# Mutating a minibinder against Fas apoptotic inhibitory molecule 1

The target, a protostome Fas apoptotic inhibitory molecule 1 (possibly a single domain): MTDKQDIVAHWSVPVHDRIYEIEFEHGTASGKRVIRVDGKEILRKNWMFSLVGKEIFDIGKFKCVINVEALGTFLYEYTLEVNGKSYEKFREEVAKKLKSWTTILDGQETRICLV

The starting design, a 72-residue minibinder: GPLWIIIKAEETDKNGQKIKVKPSPSAGYAVRAKMYRLKDGRYKLTVWLRRRVDKKAPFKPYTLILPPNGNN

Folding the sequences together gives this model.
Amino acid sequence: MTDKQDIVAHWSVPVHDRIYEIEFEHGTASGKRVIRVDGKEILRKNWMFSLVGKEIFDIGKFKCVINVEALGTFLYEYTLEVNGKSYEKFREEVAKKLKSWTTILDGQETRICLV
Amino acid sequence: GPLWIIIKAEETDKNGQKIKVKPSPSAGYAVRAKMYRLKDGRYKLTVWLRRRVDKKAPFKPYTLILPPNGNN
């Protein structure tokens, strides 16, 4: 019965001299949607007919969209867009302006960024 | 895509060597970090990684010497 939160995704969005931490909850039965930015709840929908769709919100001057897509019966994909760009592309563009390094950790191509 | 580790540098110690860092969560990994600035300007970074699915595993350390201006 403990509300272990249905946190299904998190994103770290670097901008200039700070990082915004985004958490997303998704209830696969209720359609619940919760968005937190730096721990502060900015959007909550406790129940929805649709289990998929888009959630639009702002972080400062940046327009963000969380996409919820079904990949299978019990499998969902959660992606983030920032100012119309994929999360990955947005971070790559920011990384060009930041001190960053590429290496391999745990067999994974890894990018380290200093903010 | 690649694994991203984003580190916020907040302040240095009294000797200007240890950098107080706050690593951001990474997809699929729990992350801890310590960073030092070497006299020649390079960084010594230790990152501890644990895969999120392996909640009982110990963190594995990785130590890197990073050039001062990046290597992109």

The binder's first strand paired with target strand E109–V115 through backbone hydrogen bonds from binder L3, I5, I7 and A9. Binder W4 reached the target helix bearing R91 and A95, while later binder strands covered the hydrophobic target residues W101, L105, I112 and L114. The second strand lay near target E21.

All structures and binding outcomes here came from computational prediction, and none was measured. Each round mutated the template, meaning the best design up to that point.

## Round 1: P2→E

P2→E was computed to be unfavorable and was not kept. In the binder's N-terminal loop, proline had rested against target E109. With glutamate the pose shifted, and this position formed a backbone hydrogen bond with target V115 instead. Binder L3 lost its pairing with target E109 and R111, while binder W4 and I6 paired with target C113 and R111. This rearranged pairing may have fitted less well.

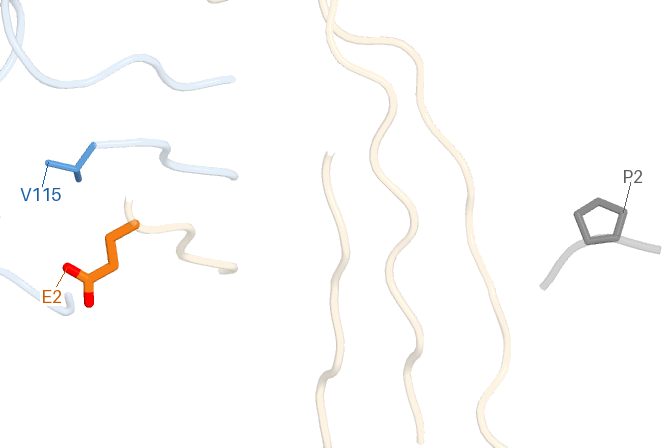
P2→E near target V115, with the old binder laid onto the new pose, the old side chain gray, the new one orange and the target blue. Here and below, any dashes link polar atoms that lie close in one sampled model; the description keeps to bonds found in a majority of the models.

## Round 2: P2→E + S24→Q + A27→G

Together, P2→E + S24→Q + A27→G were expected to enhance affinity, and all three entered the template. Binder E2 now lay along target E109–R111 and formed a salt bridge with target R111. On the second strand, Q24 exchanged serine's hydrogen bond to target E21 for packing against target R18 and I19 and a bond to the latter's backbone. Binder loop residue 27, which had grazed target H10, now bonded to target E21 through its backbone.

Since P2→E alone had been unfavorable, the gain probably needed at least one of its companions.

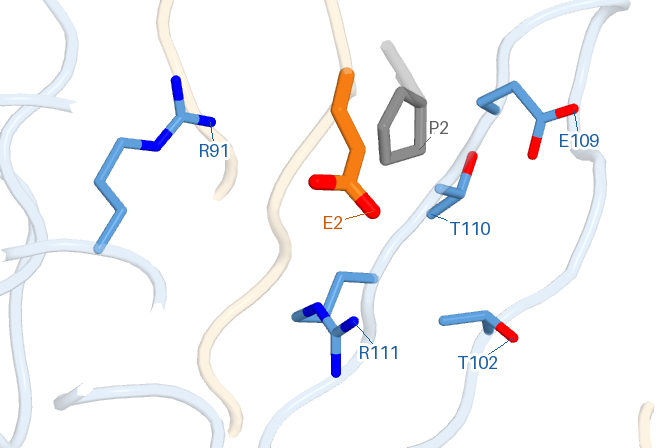
P2→E with target R91, T102, E109, T110 and R111.

## Round 3: L3→E

L3→E was expected to reduce affinity, so leucine stayed. This first-strand position kept its backbone bonds to target E109 and R111, but its side chain left target T110 for Q108. Neighboring binder E2 also lost packing. Leucine probably covered the threonine's methyl group better than a charged side chain could.

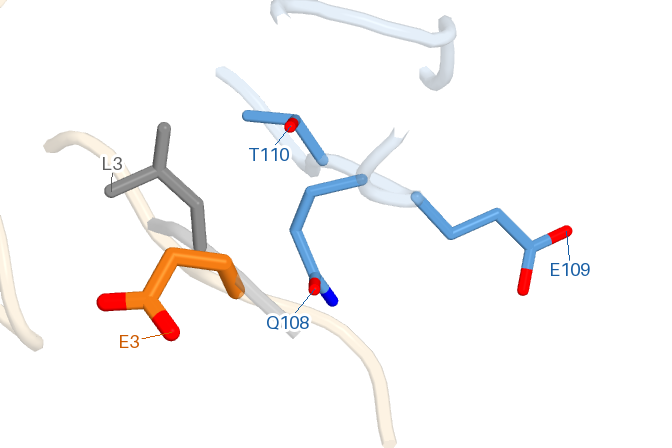
L3→E beside target Q108, E109 and T110.

## Round 4: Y62→F

Y62→F, on the fifth strand, was computed to be favorable and was carried forward. The ring still lay against target L105 and D106, although removing the hydroxyl ended a hydrogen bond to the latter's backbone. Binder Y29 also let go of target D106, and binder K60 formed a salt bridge with it. Binder G1 and L3 gained contacts with target Q108. The hydroxyl was apparently dispensable, and its removal may have let nearby polar groups find better partners.

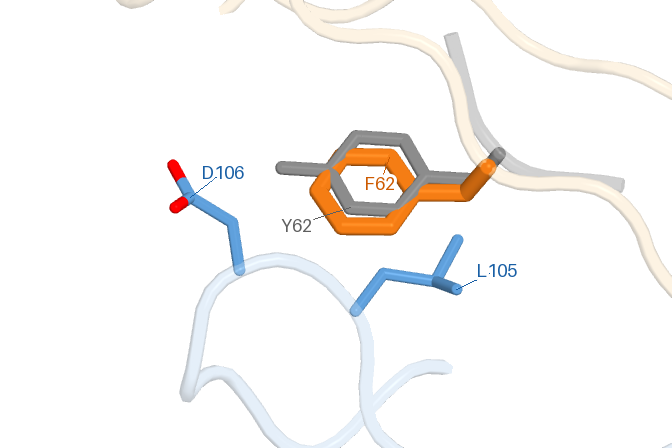
Y62→F with target L105 and D106.

## Round 5: A9→V + Y29→R + G70→M

The combination A9→V + Y29→R + G70→M was computed to be strongly unfavorable, leaving the template unchanged. First-strand V9 preserved the backbone bond to target V115, and third-strand R29, like tyrosine, only brushed target Q108. In the binder's C-terminal loop, M70 settled against target W101, where glycine had made little contact. However, binder Y43 and P68 lost hydrogen bonds to target K99, and binder N71 came off target W101. Methionine may have disturbed this loop, but its effect was not isolated.

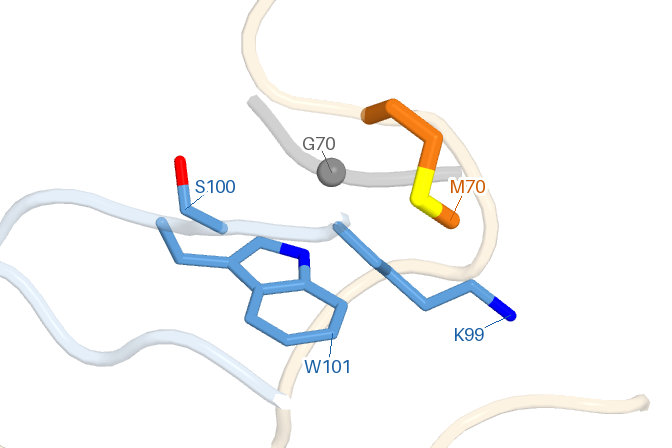
G70→M near target K99, S100 and W101.

## Round 6: G27→Q

G27→Q was expected to reduce affinity sharply, and glycine was retained. Glutamine leaned against target H10, but the binder loop lost its backbone hydrogen bond to target E21. Glycine permits close approaches and unusual backbone angles, either of which this bond may have required.

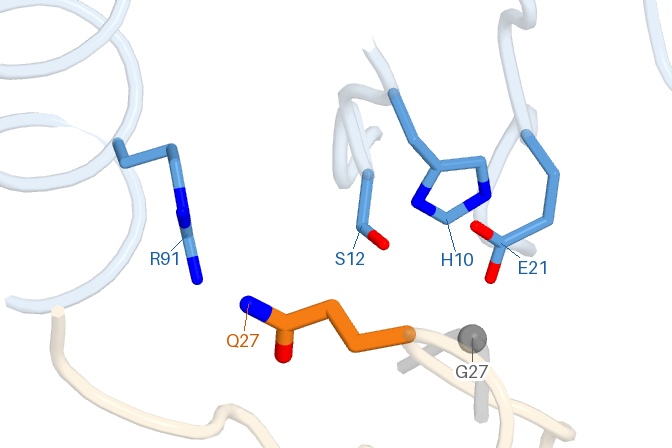
G27→Q with target H10, S12, E21 and R91.

## Round 7: G1→D

At the binder's N-terminus, G1→D was expected to enhance affinity, and it joined the template. Aspartate kept the backbone hydrogen bond to target Q108 and added a salt bridge to R91 on the target helix. The charges were complementary, although the benefit could also have come simply from replacing flexible glycine with a residue bearing a polar side chain.

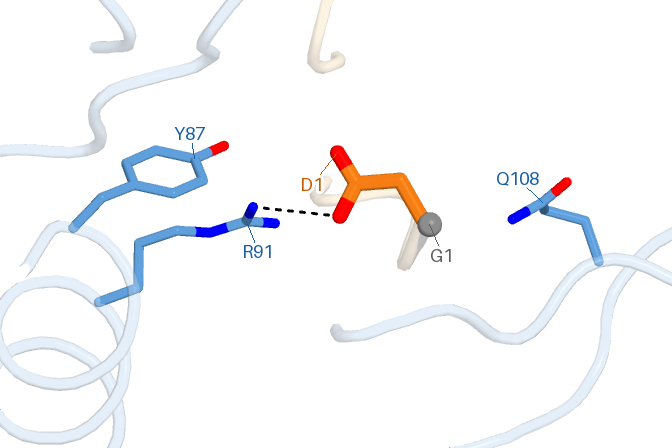
G1→D with target Y87, R91 and Q108.

## Round 8: L66→W

L66→W was computed to be highly unfavorable and was dropped. The fifth-strand leucine had touched target W101, and tryptophan reached target K99 and L114 as well. Binder L45 and L64 gained contact with target W101, but binder Y43 lost its hold on target K99 and W101, and binder I7 left target I112. The large ring probably displaced neighbors that were already well placed.

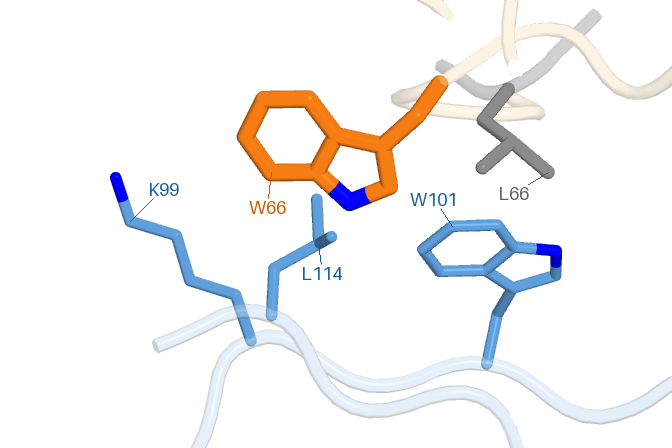
L66→W among target K99, W101 and L114.

## Round 9: E2→I

E2→I was expected to leave affinity about the same, so the template kept glutamate. Isoleucine lay against target E109 and T110, giving up the salt bridge to target R111 and a backbone hydrogen bond to target R91. Binder W4 also lost contact with target V94. The salt bridge thus seemed replaceable, perhaps because nonpolar packing compensated.

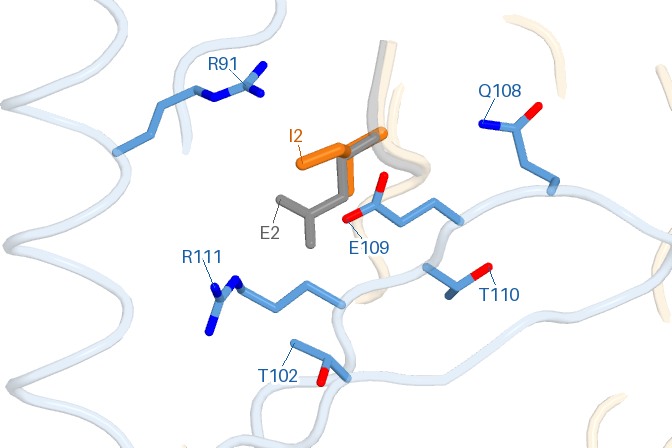
E2→I with target R91, T102 and Q108–R111.

## Round 10: S26→Y

S26→Y was expected to reduce affinity greatly and was set aside. This binder loop serine had only skimmed target S12, I19 and E21, and tyrosine skimmed just the last. Binder Q24 lost its hydrogen bond to the backbone of target I19, while binder K8 gained packing against target D17. These modest changes did not explain so large an effect.

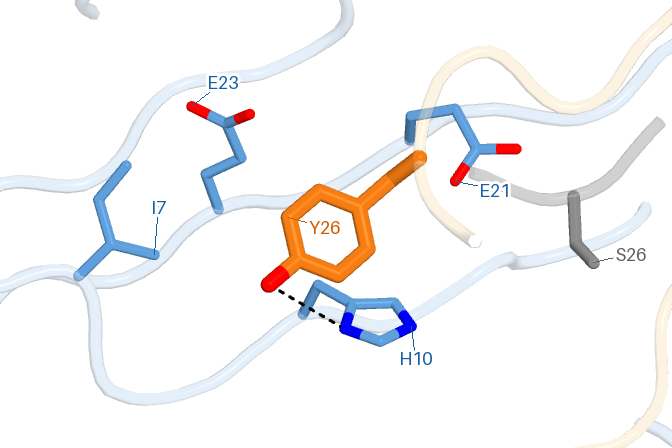
S26→Y with target residues I7, H10, E21 and E23, the old binder laid onto the new pose.

## Round 11: I5→V + Y29→R + M35→V

As a set, I5→V + Y29→R + M35→V was computed to be roughly neutral and was not adopted. First-strand V5 kept its backbone pairing but no longer reached target T110. Third-strand V35 lost methionine's contact with target L114, and binder I7 came off target I112. Meanwhile, binder R29 formed a salt bridge with target D106 and a hydrogen bond with target Q108, which tyrosine had merely grazed. Polar gains may have offset packing losses, or each change may have mattered little.

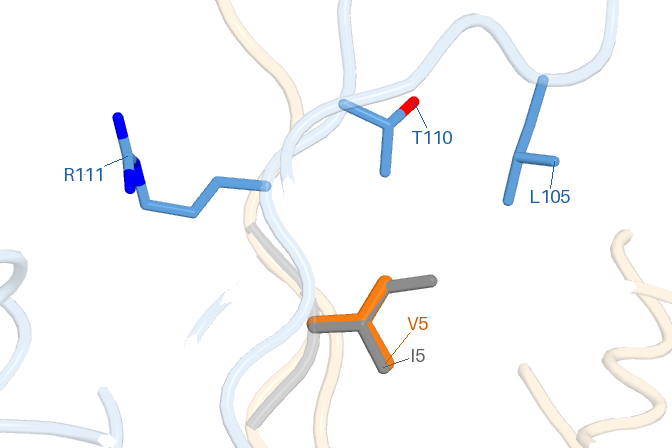
I5→V near target L105, T110 and R111.

## Round 12: E2→Y

E2→Y was computed to be unfavorable, and glutamate again stayed. Tyrosine rested only on target E109, losing glutamate's contacts with target R91, T110 and R111, and binder W4 left target V94. Isoleucine had lost most of these without a predicted penalty, so the likelier causes were the ring's bulk or the missing contact with target T110.

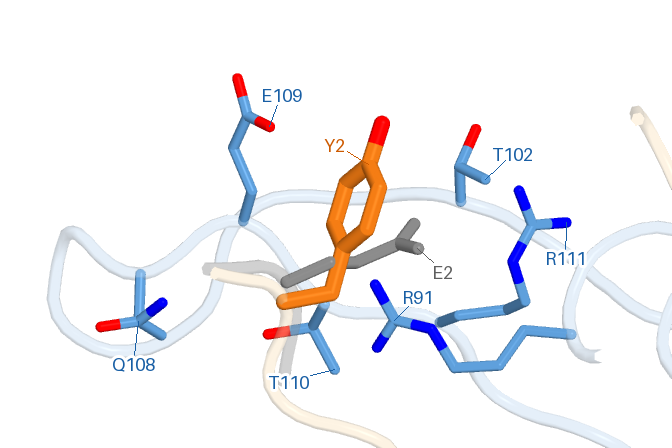
E2→Y with target R91, T102 and Q108–R111.

## Round 13: I7→K

I7→K was expected to reduce affinity severely and was discarded. In the first strand, isoleucine had nestled against target I112 and L114 and made backbone bonds with target C113 and V115. Lysine retained only the last bond. The salt bridge from binder K8 to target D17 and the bond from binder G27 to target E21 also disappeared. Placing a charge on this hydrophobic patch probably unsettled the strand pairing.

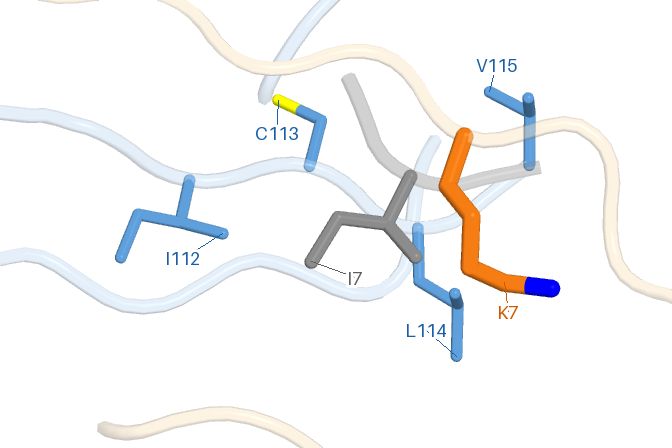
I7→K beside target I112, C113, L114 and V115.

## Round 14: P25→Y

With P25→Y, predicted affinity hardly changed, and proline remained. Either residue at this second-strand position made only glancing contact with target I19 and E21. Elsewhere, binder I6 and Q24 lost packing against target R18, while binder I6, K8 and G27 gained contacts with target C113, D17 and S12, respectively. The side chain itself seemed peripheral.

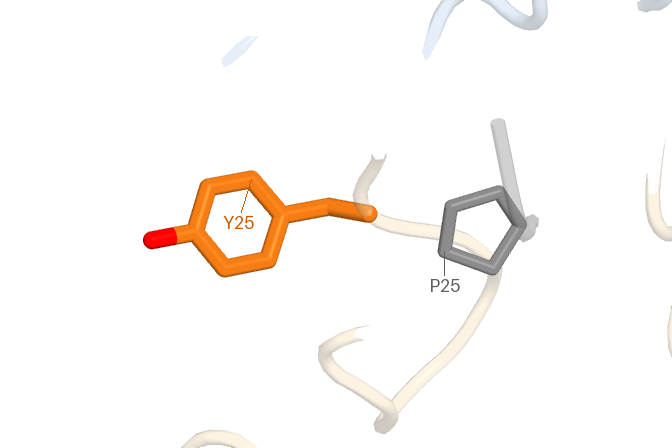
P25→Y with the old binder laid onto the new pose and no target residue close enough to draw.

## Round 15: D1→Q

D1→Q was computed to be about neutral, so aspartate stayed. Glutamine preserved the backbone bond to target Q108 but lost the salt bridge to target R91. This suggested that the gain in round 7 did not depend on negative charge, since an uncharged polar residue served about as well.

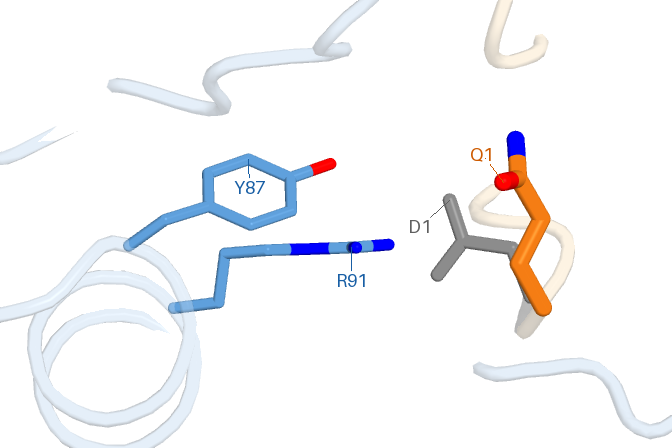
D1→Q near target Y87 and R91.

## Round 16: L3→Y + Q24→Y + Y29→T

L3→Y + Q24→Y + Y29→T was expected to reduce affinity, and the template stood. Binder Y3 reproduced leucine's contacts, and binder T29 lost a marginal touch on target Q108. Binder Y24 moved to target D17, abandoning the packing and hydrogen bond at target R18 and I19. Binder I6 and I7 also lost packing. Position 24 was a plausible cause, although the three mutations were not separated.

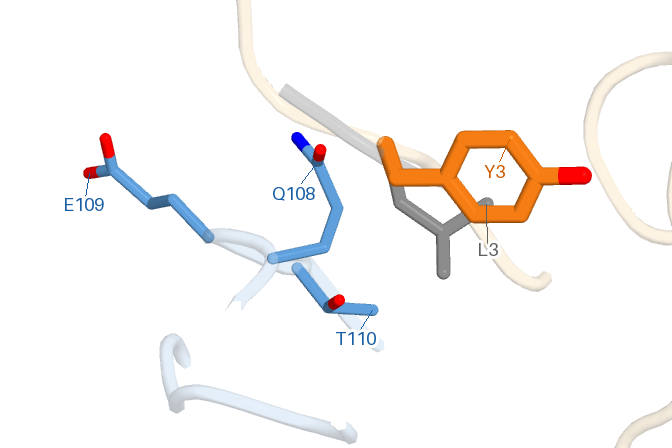
L3→Y beside target Q108, E109 and T110.

## The best design and what this target wants

The best design was the template from round 7: DELWIIIKAEETDKNGQKIKVKPQPSGGYAVRAKMYRLKDGRYKLTVWLRRRVDKKAPFKPFTLILPPNGNN

It carried G1→D + P2→E + S24→Q + A27→G + Y62→F. It was computed to be far more favorable than the start, with a confidently predicted interface.

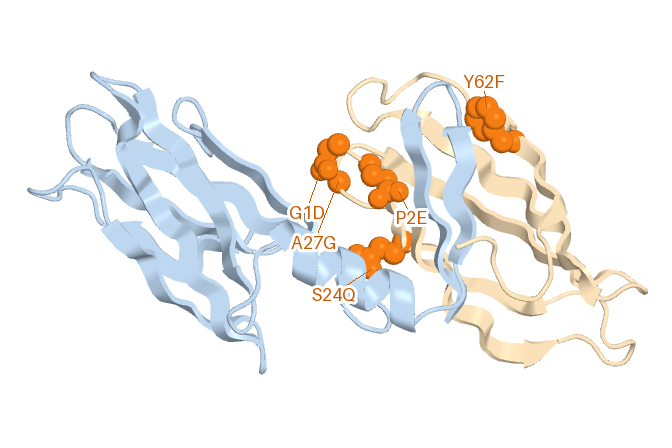
The whole final complex, with the target pale blue, the binder pale orange and side chains that differ from the start as orange spheres.

The predictions favored a first strand paired with target E109–V115 through binder positions 3, 5, 7 and 9, with hydrophobic side chains at 3 and 7. Binder W4 met the target helix, though it was never varied. On the fifth strand, they favored phenylalanine at 62 against target L105 and leucine at 66 against target W101, with binder Y43 bonded to target K99.

At the edges, they favored a polar residue at binder position 1, glutamate or isoleucine at 2, and small residues at 26 and 27. Glutamine at 24 and glutamate at 2 were favorable as part of a set with glycine at 27.

The changes to avoid, by these predictions, were charge at binder positions 3 and 7, tyrosine at 2 or 26, glutamine at 27 and tryptophan at 66. Preserving strand pairing and snug hydrophobic packing appeared to matter more than either N-terminal salt bridge.